Design review of a minibinder against a DUF3368 domain-containing protein

The target was a DUF3368 domain-containing protein from Acidobacteriota, possibly one domain of a longer chain. Its site combined a helix rich in basic residues, a loop with exposed backbone, and a hydrophobic patch bordered by glutamates near the C-terminus. All structures and binding outcomes described here were predicted by computation, not measured.

Target sequence: MKVVIADASCLILLTNLDQLDTLEKLYGEVWITGTVSAEYGLALPSFITIHDPTESSSLTKLLTTLDAGEASSIALALENQGCRIIIDEKKGRRIALTLGLDLTGTLGVLAEAAKLGFIKIDAALVDRLKTLGFRLSDELREEFLSGS

Starting binder sequence: QEERKRLAEALFEEAFNFYDYYRRRGKSSEKVELLKQIAVELDEIIDSDDEERYEEIMEKARKKLKELKKQ

Modelled complex:
Amino acid sequence: MKVVIADASCLILLTNLDQLDTLEKLYGEVWITGTVSAEYGLALPSFITIHDPTESSSLTKLLTTLDAGEASSIALALENQGCRIIIDEKKGRRIALTLGLDLTGTLGVLAEAAKLGFIKIDAALVDRLKTLGFRLSDELREEFLSGS
Amino acid sequence: QEERKRLAEALFEEAFNFYDYYRRRGKSSEKVELLKQIAVELDEIIDSDDEERYEEIMEKARKKLKELKKQ
Repeated sequence: MKVVIADASCLILLTNLDQLDTLEKLYGEVWITGTVSAEYGLALPSFITIHDPTESSSLTKLLTTLDAGEASSIALALENQGCRIIIDEKKGRRIALTLGLDLTGTLGVLAEAAKLGFIKIDAALVDRLKTLGFRLSDELREEFLSGS
Repeated sequence: QEERKRLAEALFEEAFNFYDYYRRRGKSSEKVELLKQIAVELDEIIDSDDEERYEEIMEKARKKLKELKKQ
């Protein structure tokens, strides 16, 4: 089973959507760093476990450009070959892509959950995403709603 | 400079979001690979001083994203 590492933004957004359990349905177990746990600030369900990177050199370099949650998450991902990392923030996303990590955003999580039938993406859910500050182009919104 | 960076970042986010969506929905690998290539090229020019490369990549990305939307 592939290790999945989440950032705080994903946890907060899914919590606000009442969709945090979707991570369990998709992945079973999800890893976060201690820094991400502190940023999230709420009690963790049992499927979310805390794992920290063990090497300081990658983390130190990443902290020069990223916040602590993202830096720790990417550092952890670098130590776990073949993992997936969930990142919504622009800088972290770009760095993870450049490093060749298997990354997805919260939209990818919701898309995969919808494909597997764990959730239904309707206009109400999309409207809640926009209310929470997530911007979707009109074209991507139509893709979500059509199921294609 | 700041406006150029903002525009390239916005287009990167659009390309990545489509890449992520198609990849996770199990769409055609051709669309997925094209979108990934677009996102990588945009990432390369976001902080670049090369104005000719910037304009080349931005025009290419806008055109390709528009074409993908028609399908």

The binder had 71 residues, so every higher residue number below belongs to the target. Its first helix supplied most of the interface, running from target K90, R93 and R94, past the D102 to G105 loop, to the patch around A111, L140 and F144. Its second helix met target R94, L97 and T98. Each design was made from the best design so far and compared with it, and swaps were kept only when computed binding went up.

The first design combined F16L and F18M, and computed binding went down sharply. Binder F16 had rested against target R93 and L103, and F18 against E139 and L140. The altered binder could not be placed reliably on the target, so there were no new contacts to read. Losing two broad aromatic faces may have cost too much packing, though neither swap was tested alone.

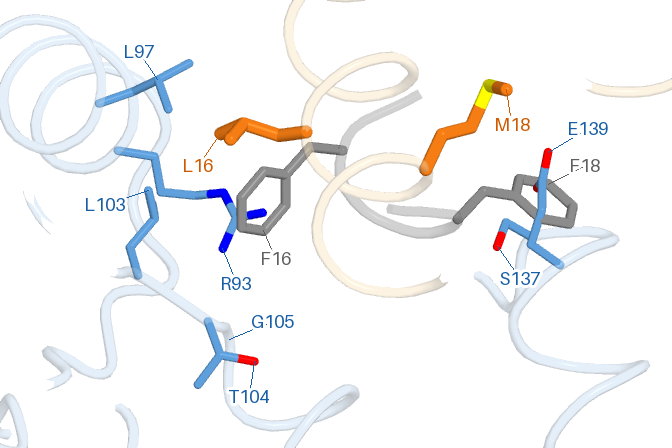
Binder swaps F16L and F18M, with old side chains in gray, new ones in orange, and target residues including R93, L103 and E139 in blue. These views use one predicted model apiece and draw its polar contacts as dashes; a bond that most other predictions lack is treated as absent in the text.

With Y22F and R25Q, computed binding went down. Binder F22 still touched target E143 but lacked the hydroxyl that had hydrogen-bonded to it. Q25 formed backbone-mediated hydrogen bonds with target A111 and K115, while giving up arginine's packing there and its bond to the G147 backbone. The shorter side chain may have held the target's tail less well.

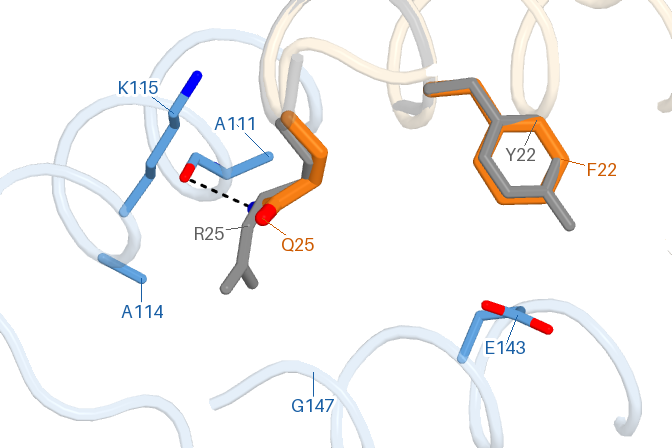
Y22F and R25Q beside target A111, K115, E143 and G147.

Pairing F12R with R25K sent computed binding down. Binder F12 had lain across target R93, R94 and L97, whereas R12 brought a positive charge close to K90 and R94, where repulsion is plausible. K25 preserved arginine's charge but only grazed the target and made no bond to G147. The binder's second helix also lost contacts.

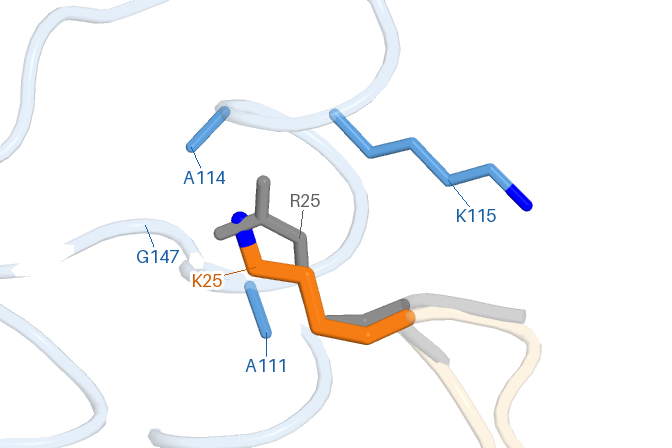
R25K with target A111, A114, K115 and G147.

The next design carried F16I and D43Y, and computed binding fell a long way. The swaps removed the binder ring next to target R93 and L103, along with the aspartate that formed a salt bridge with R94 and a hydrogen bond with T98. No dependable model of the complex emerged, leaving the share of each swap unknown.

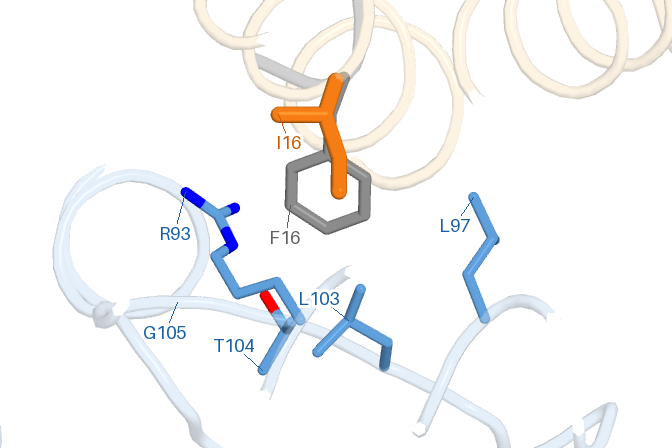
F16I among target R93, L97, L103, T104 and G105.

R24G was tried alone, and computed binding went up. Binder R24 had made a salt bridge with target D102 and hydrogen bonds to L103 and T104, but it also sat against the positively charged R84. Glycine hardly reached the target, while binder D20 gained contact with G105 and L107. Relief of crowding or repulsion may have outweighed the lost bonds, although binder R23 now lay near R84. This became the best design so far, and R24G was carried forward.

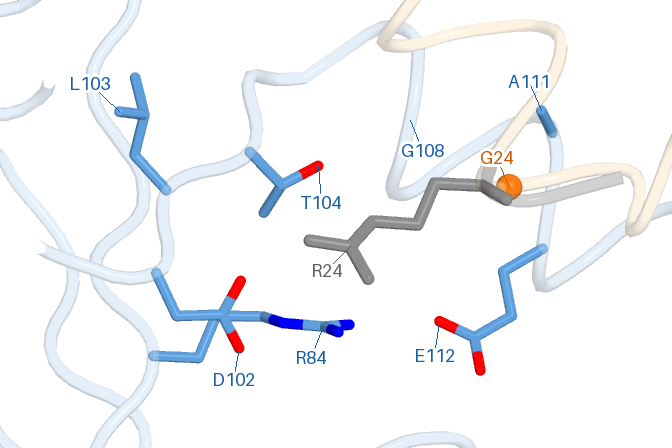
R24G near target R84, D102, T104, G108 and E112.

On that background, E13W with R25N drove computed binding far down. Binder W13 lay against target E89, K90 and R93 but could not reproduce glutamate's salt bridge with R93. N25 made only glancing contact and no longer reached G147. The added aromatic surface apparently did not make up for the polar interactions lost.

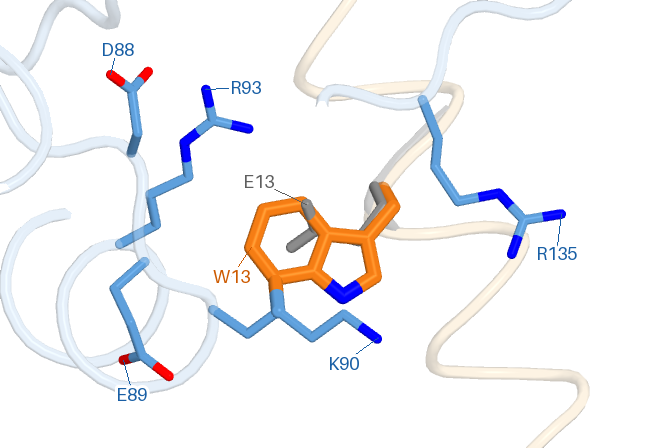
E13W with target E89, K90, R93 and R135.

A39Y left computed binding about the same. The binder's tyrosine leaned on target L97, which alanine had only brushed, but binder D43 lost its packing against R94 and its hydrogen bond to T98. The gain and losses may have cancelled, and the swap was not kept.

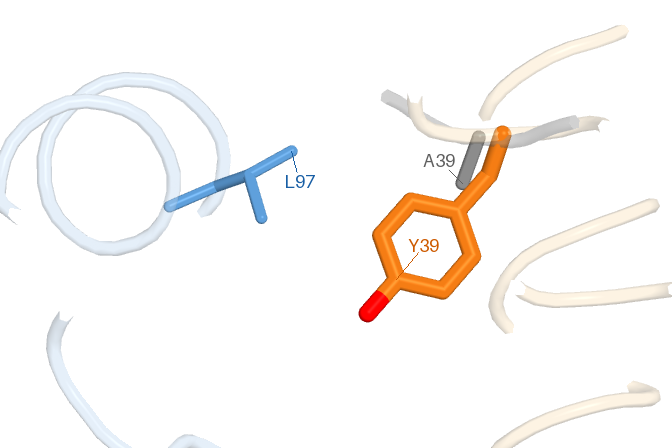
A39Y next to target L97.

Computed binding also held level with D43L. Leucine exchanged aspartate's salt bridge and hydrogen bonds at target R94 and T98 for nonpolar contact with R94 and L97. Target R94 meanwhile paired with binder E9 in place of D47. A negative charge at binder position 43 therefore seemed dispensable.

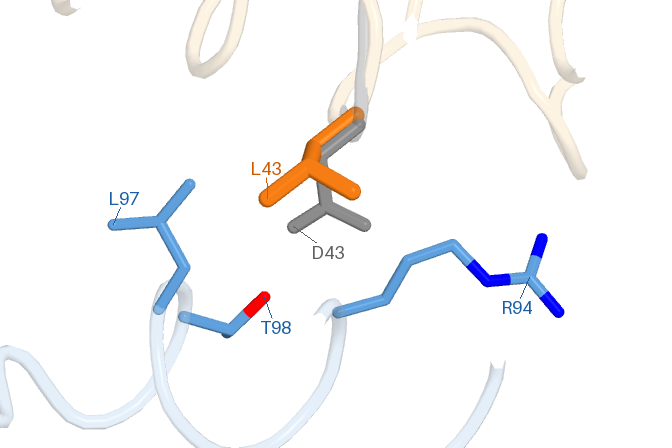
D43L alongside target R94, L97 and T98.

When F12K and R25E were made together, computed binding dropped steeply. Binder K12 only skimmed target K90, abandoning phenylalanine's place on R93, R94 and L97. E25 made a backbone hydrogen bond with target K115 but lost hold of G147. The bond from binder D20 to target T104 disappeared too, suggesting that the disturbance reached the middle of the interface.

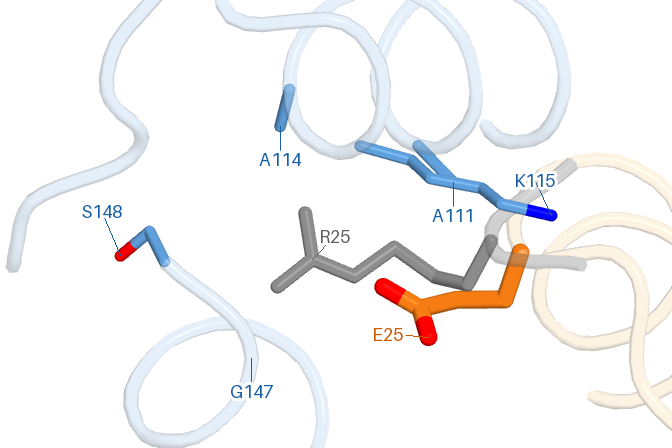
R25E with target A111, K115, G147 and S148.

Y21T with Y22K brought a large fall in computed binding. Binder T21 still touched the hydrophobic patch but lost tyrosine's hydrogen bond to the target E143 backbone. K22 gained a salt bridge with E143, while binder F18 came away from E139 and L140. A small, branched threonine probably filled the patch poorly, though its effect was not isolated.

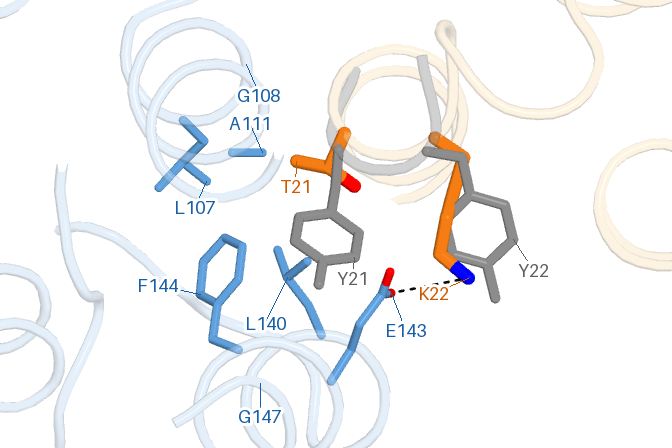
Y21T and Y22K among target L107, A111, L140, E143 and F144.

The single swap N17W took computed binding down. Asparagine had touched target L107 and hydrogen-bonded to the R135 backbone. Tryptophan lost that bond and spread over L107, F134, R135, L136 and L140, while binder D20 lost contact with L107 and Y21 with L140. The large ring may have gained its surface at its neighbours' expense.

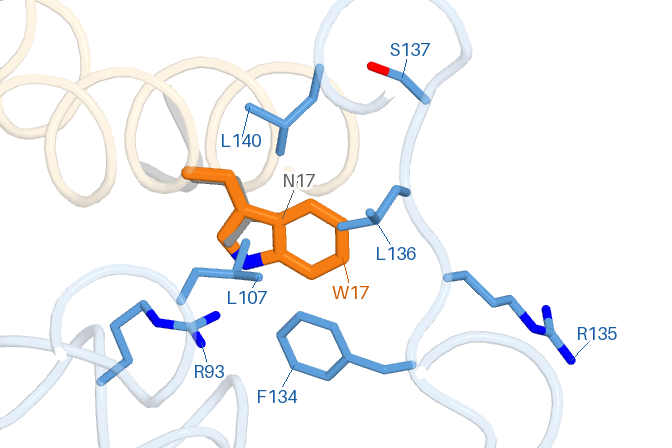
N17W with target L107, F134, R135, L136 and L140.

After G24K and K27N, computed binding went down. Binder K24 hydrogen-bonded to target T104 and G108, but it returned a positive charge to the vicinity of R84, and D20 lost the packing it had gained with glycine. N27 let go of target S148. The result fitted the idea that a long basic side chain is unwelcome at position 24, although either swap could have contributed.

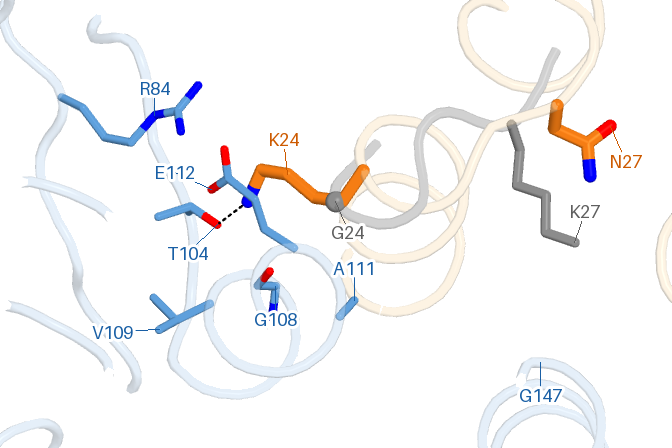
G24K and K27N near target R84, T104, G108, E112 and G147.

Combining G24A and R25P pushed computed binding far down. Binder A24 touched target A111 and E112, and P25 met E112 instead of A111 and G147. Besides removing arginine's bond to the target's tail, proline lacks the backbone hydrogen that a helix uses and may have distorted the end of the first helix.

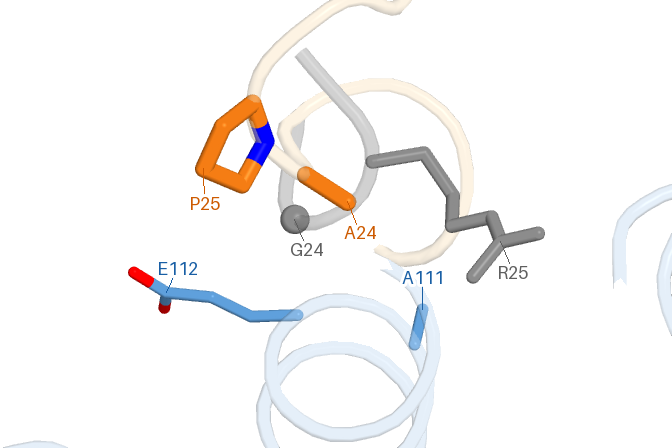
G24A and R25P beside target A111 and E112, with the old binder laid onto the new pose.

D20S alone sent computed binding down sharply. The binder's aspartate had hydrogen-bonded to target T104 and to the backbone of G105 and G108, whereas serine made only faint contact with them. A carboxylate suits the backbone amides exposed where a loop enters a helix, and the shorter, neutral serine probably could not span them.

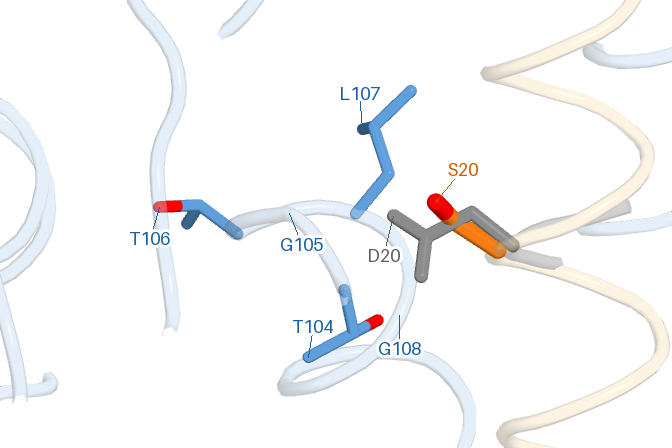
D20S with the target stretch from T104 to G108.

With N17D and D43N, computed binding went up. Binder D17 replaced a hydrogen bond to the R135 backbone with salt bridges to target R93 and R135, and it touched L140 as well as L107. N43 gave up the salt bridge with R94 but hydrogen-bonded to R94 and T98 and reached L97. The new charge pairing at position 17 is a plausible cause, but the swaps were not separated. Both joined R24G in the best design so far.

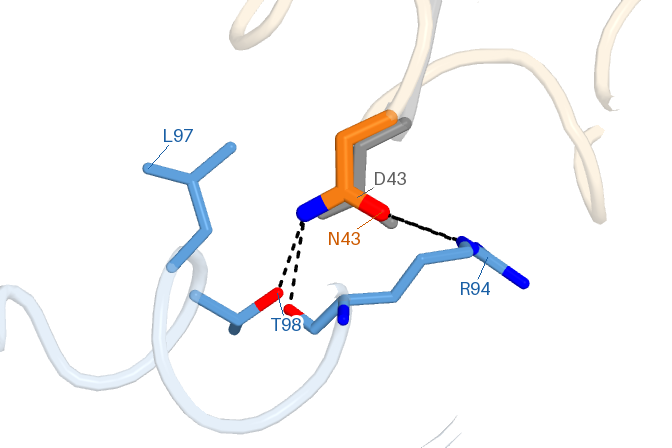
D43N beside target R94, L97 and T98.

From there, Y22I with N43Q lowered computed binding greatly. Binder I22 had no stable contact where tyrosine had bonded to target E143. Q43 retained a hydrogen bond to R94 but lost L97 and T98, and binder V40 also left L97. Glutamine's extra length may have spoiled the fit, or the branched isoleucine may have unsettled the first helix.

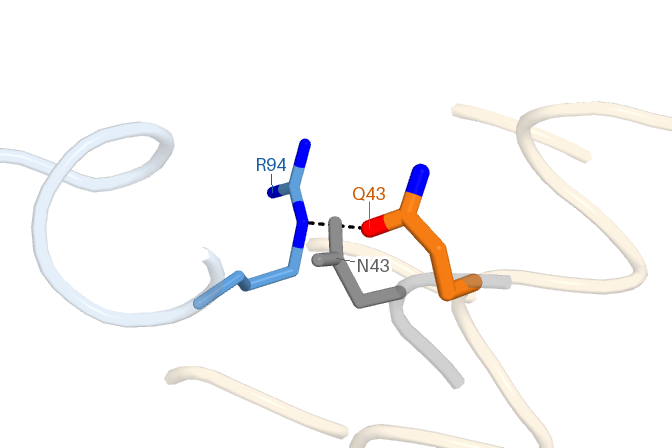
N43Q and target R94, with the old binder laid onto the new pose.

K27R made no appreciable difference to computed binding. In the binder's loop, arginine touched target S148 and hydrogen-bonded to its backbone just as lysine had, so either long basic residue appeared to serve. Lysine was retained.

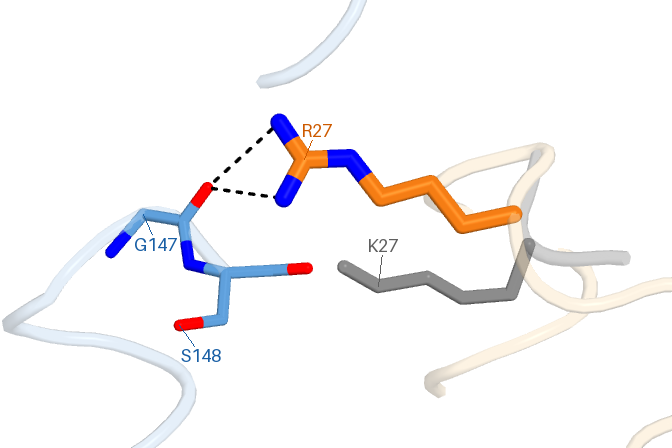
K27R near target G147 and S148.

With F18W, computed binding stayed roughly where it was. The larger binder ring kept target E139 and L140 and extended to E143, while binder Y22 lost its hydrogen bond to that glutamate. There seemed to be room for tryptophan but no net benefit, and F18 stayed.

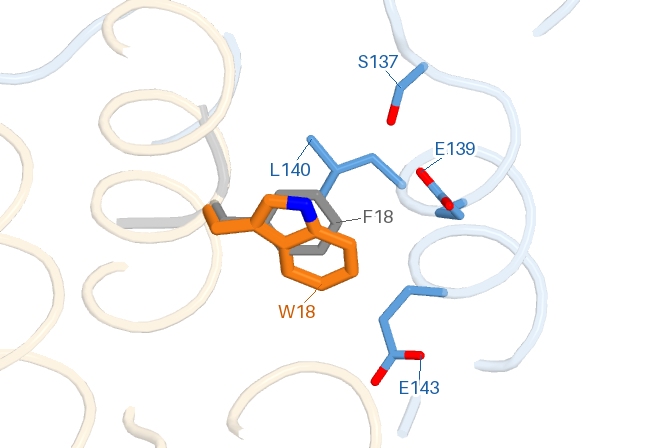
F18W with target S137, E139, L140 and E143.

F16M together with Y22E left computed binding essentially unchanged, and neither was kept. Binder M16 maintained contact with target R93 and L103, perhaps because its flexible chain could follow the ring's path. E22 made no lasting contact, and binder D20 traded its hydrogen bond to T104 for a salt bridge with R93. The contacts do not fully explain why these losses were tolerated.

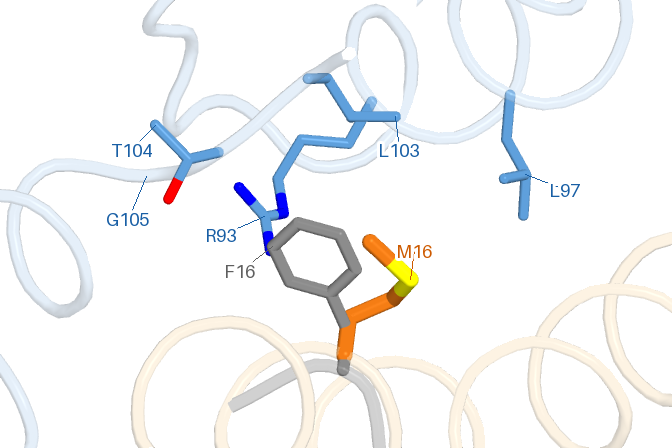
F16M near target R93, L97, L103, T104 and G105.

The best design overall carried N17D, R24G and D43N. Its computed binding was far above that of the starting binder, and its interface was predicted with confidence.

Final binder sequence: QEERKRLAEALFEEAFDFYDYYRGRGKSSEKVELLKQIAVELNEIIDSDDEERYEEIMEKARKKLKELKKQ

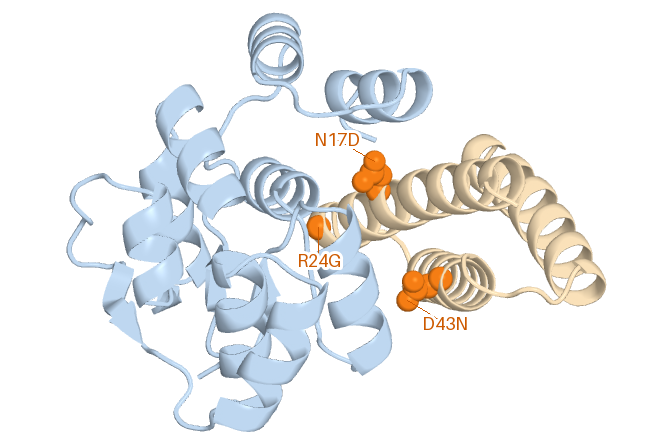
The whole final complex, with the target in pale blue, the binder in pale orange, and the changes N17D, R24G and D43N as orange spheres.

The predictions favored a binder helix with aspartate at position 20, facing target T104, G105 and G108, a preference backed by a swap made alone. They also favored glycine at 24 over a long basic residue near target R84. Aspartate at 17, between target R93 and R135, was favored in combination with asparagine at 43, against R94, L97 and T98. Leucine was tolerated at 43 as well.

Around that core, the favored designs kept binder F12 on the target's basic helix, E13 paired with R93, Y21 in the hydrophobic patch and R25 reaching the G147 backbone, though the evidence for each came from paired swaps. Phenylalanine or methionine served at 16, a large aromatic at 18, and lysine or arginine at 27, while the hydrogen bond from Y22 appeared expendable. The predictions argued against shortening D20 to serine or putting a bulky ring at 17 and, less directly, against positive charge at 12, leucine or isoleucine at 16, and replacing R25.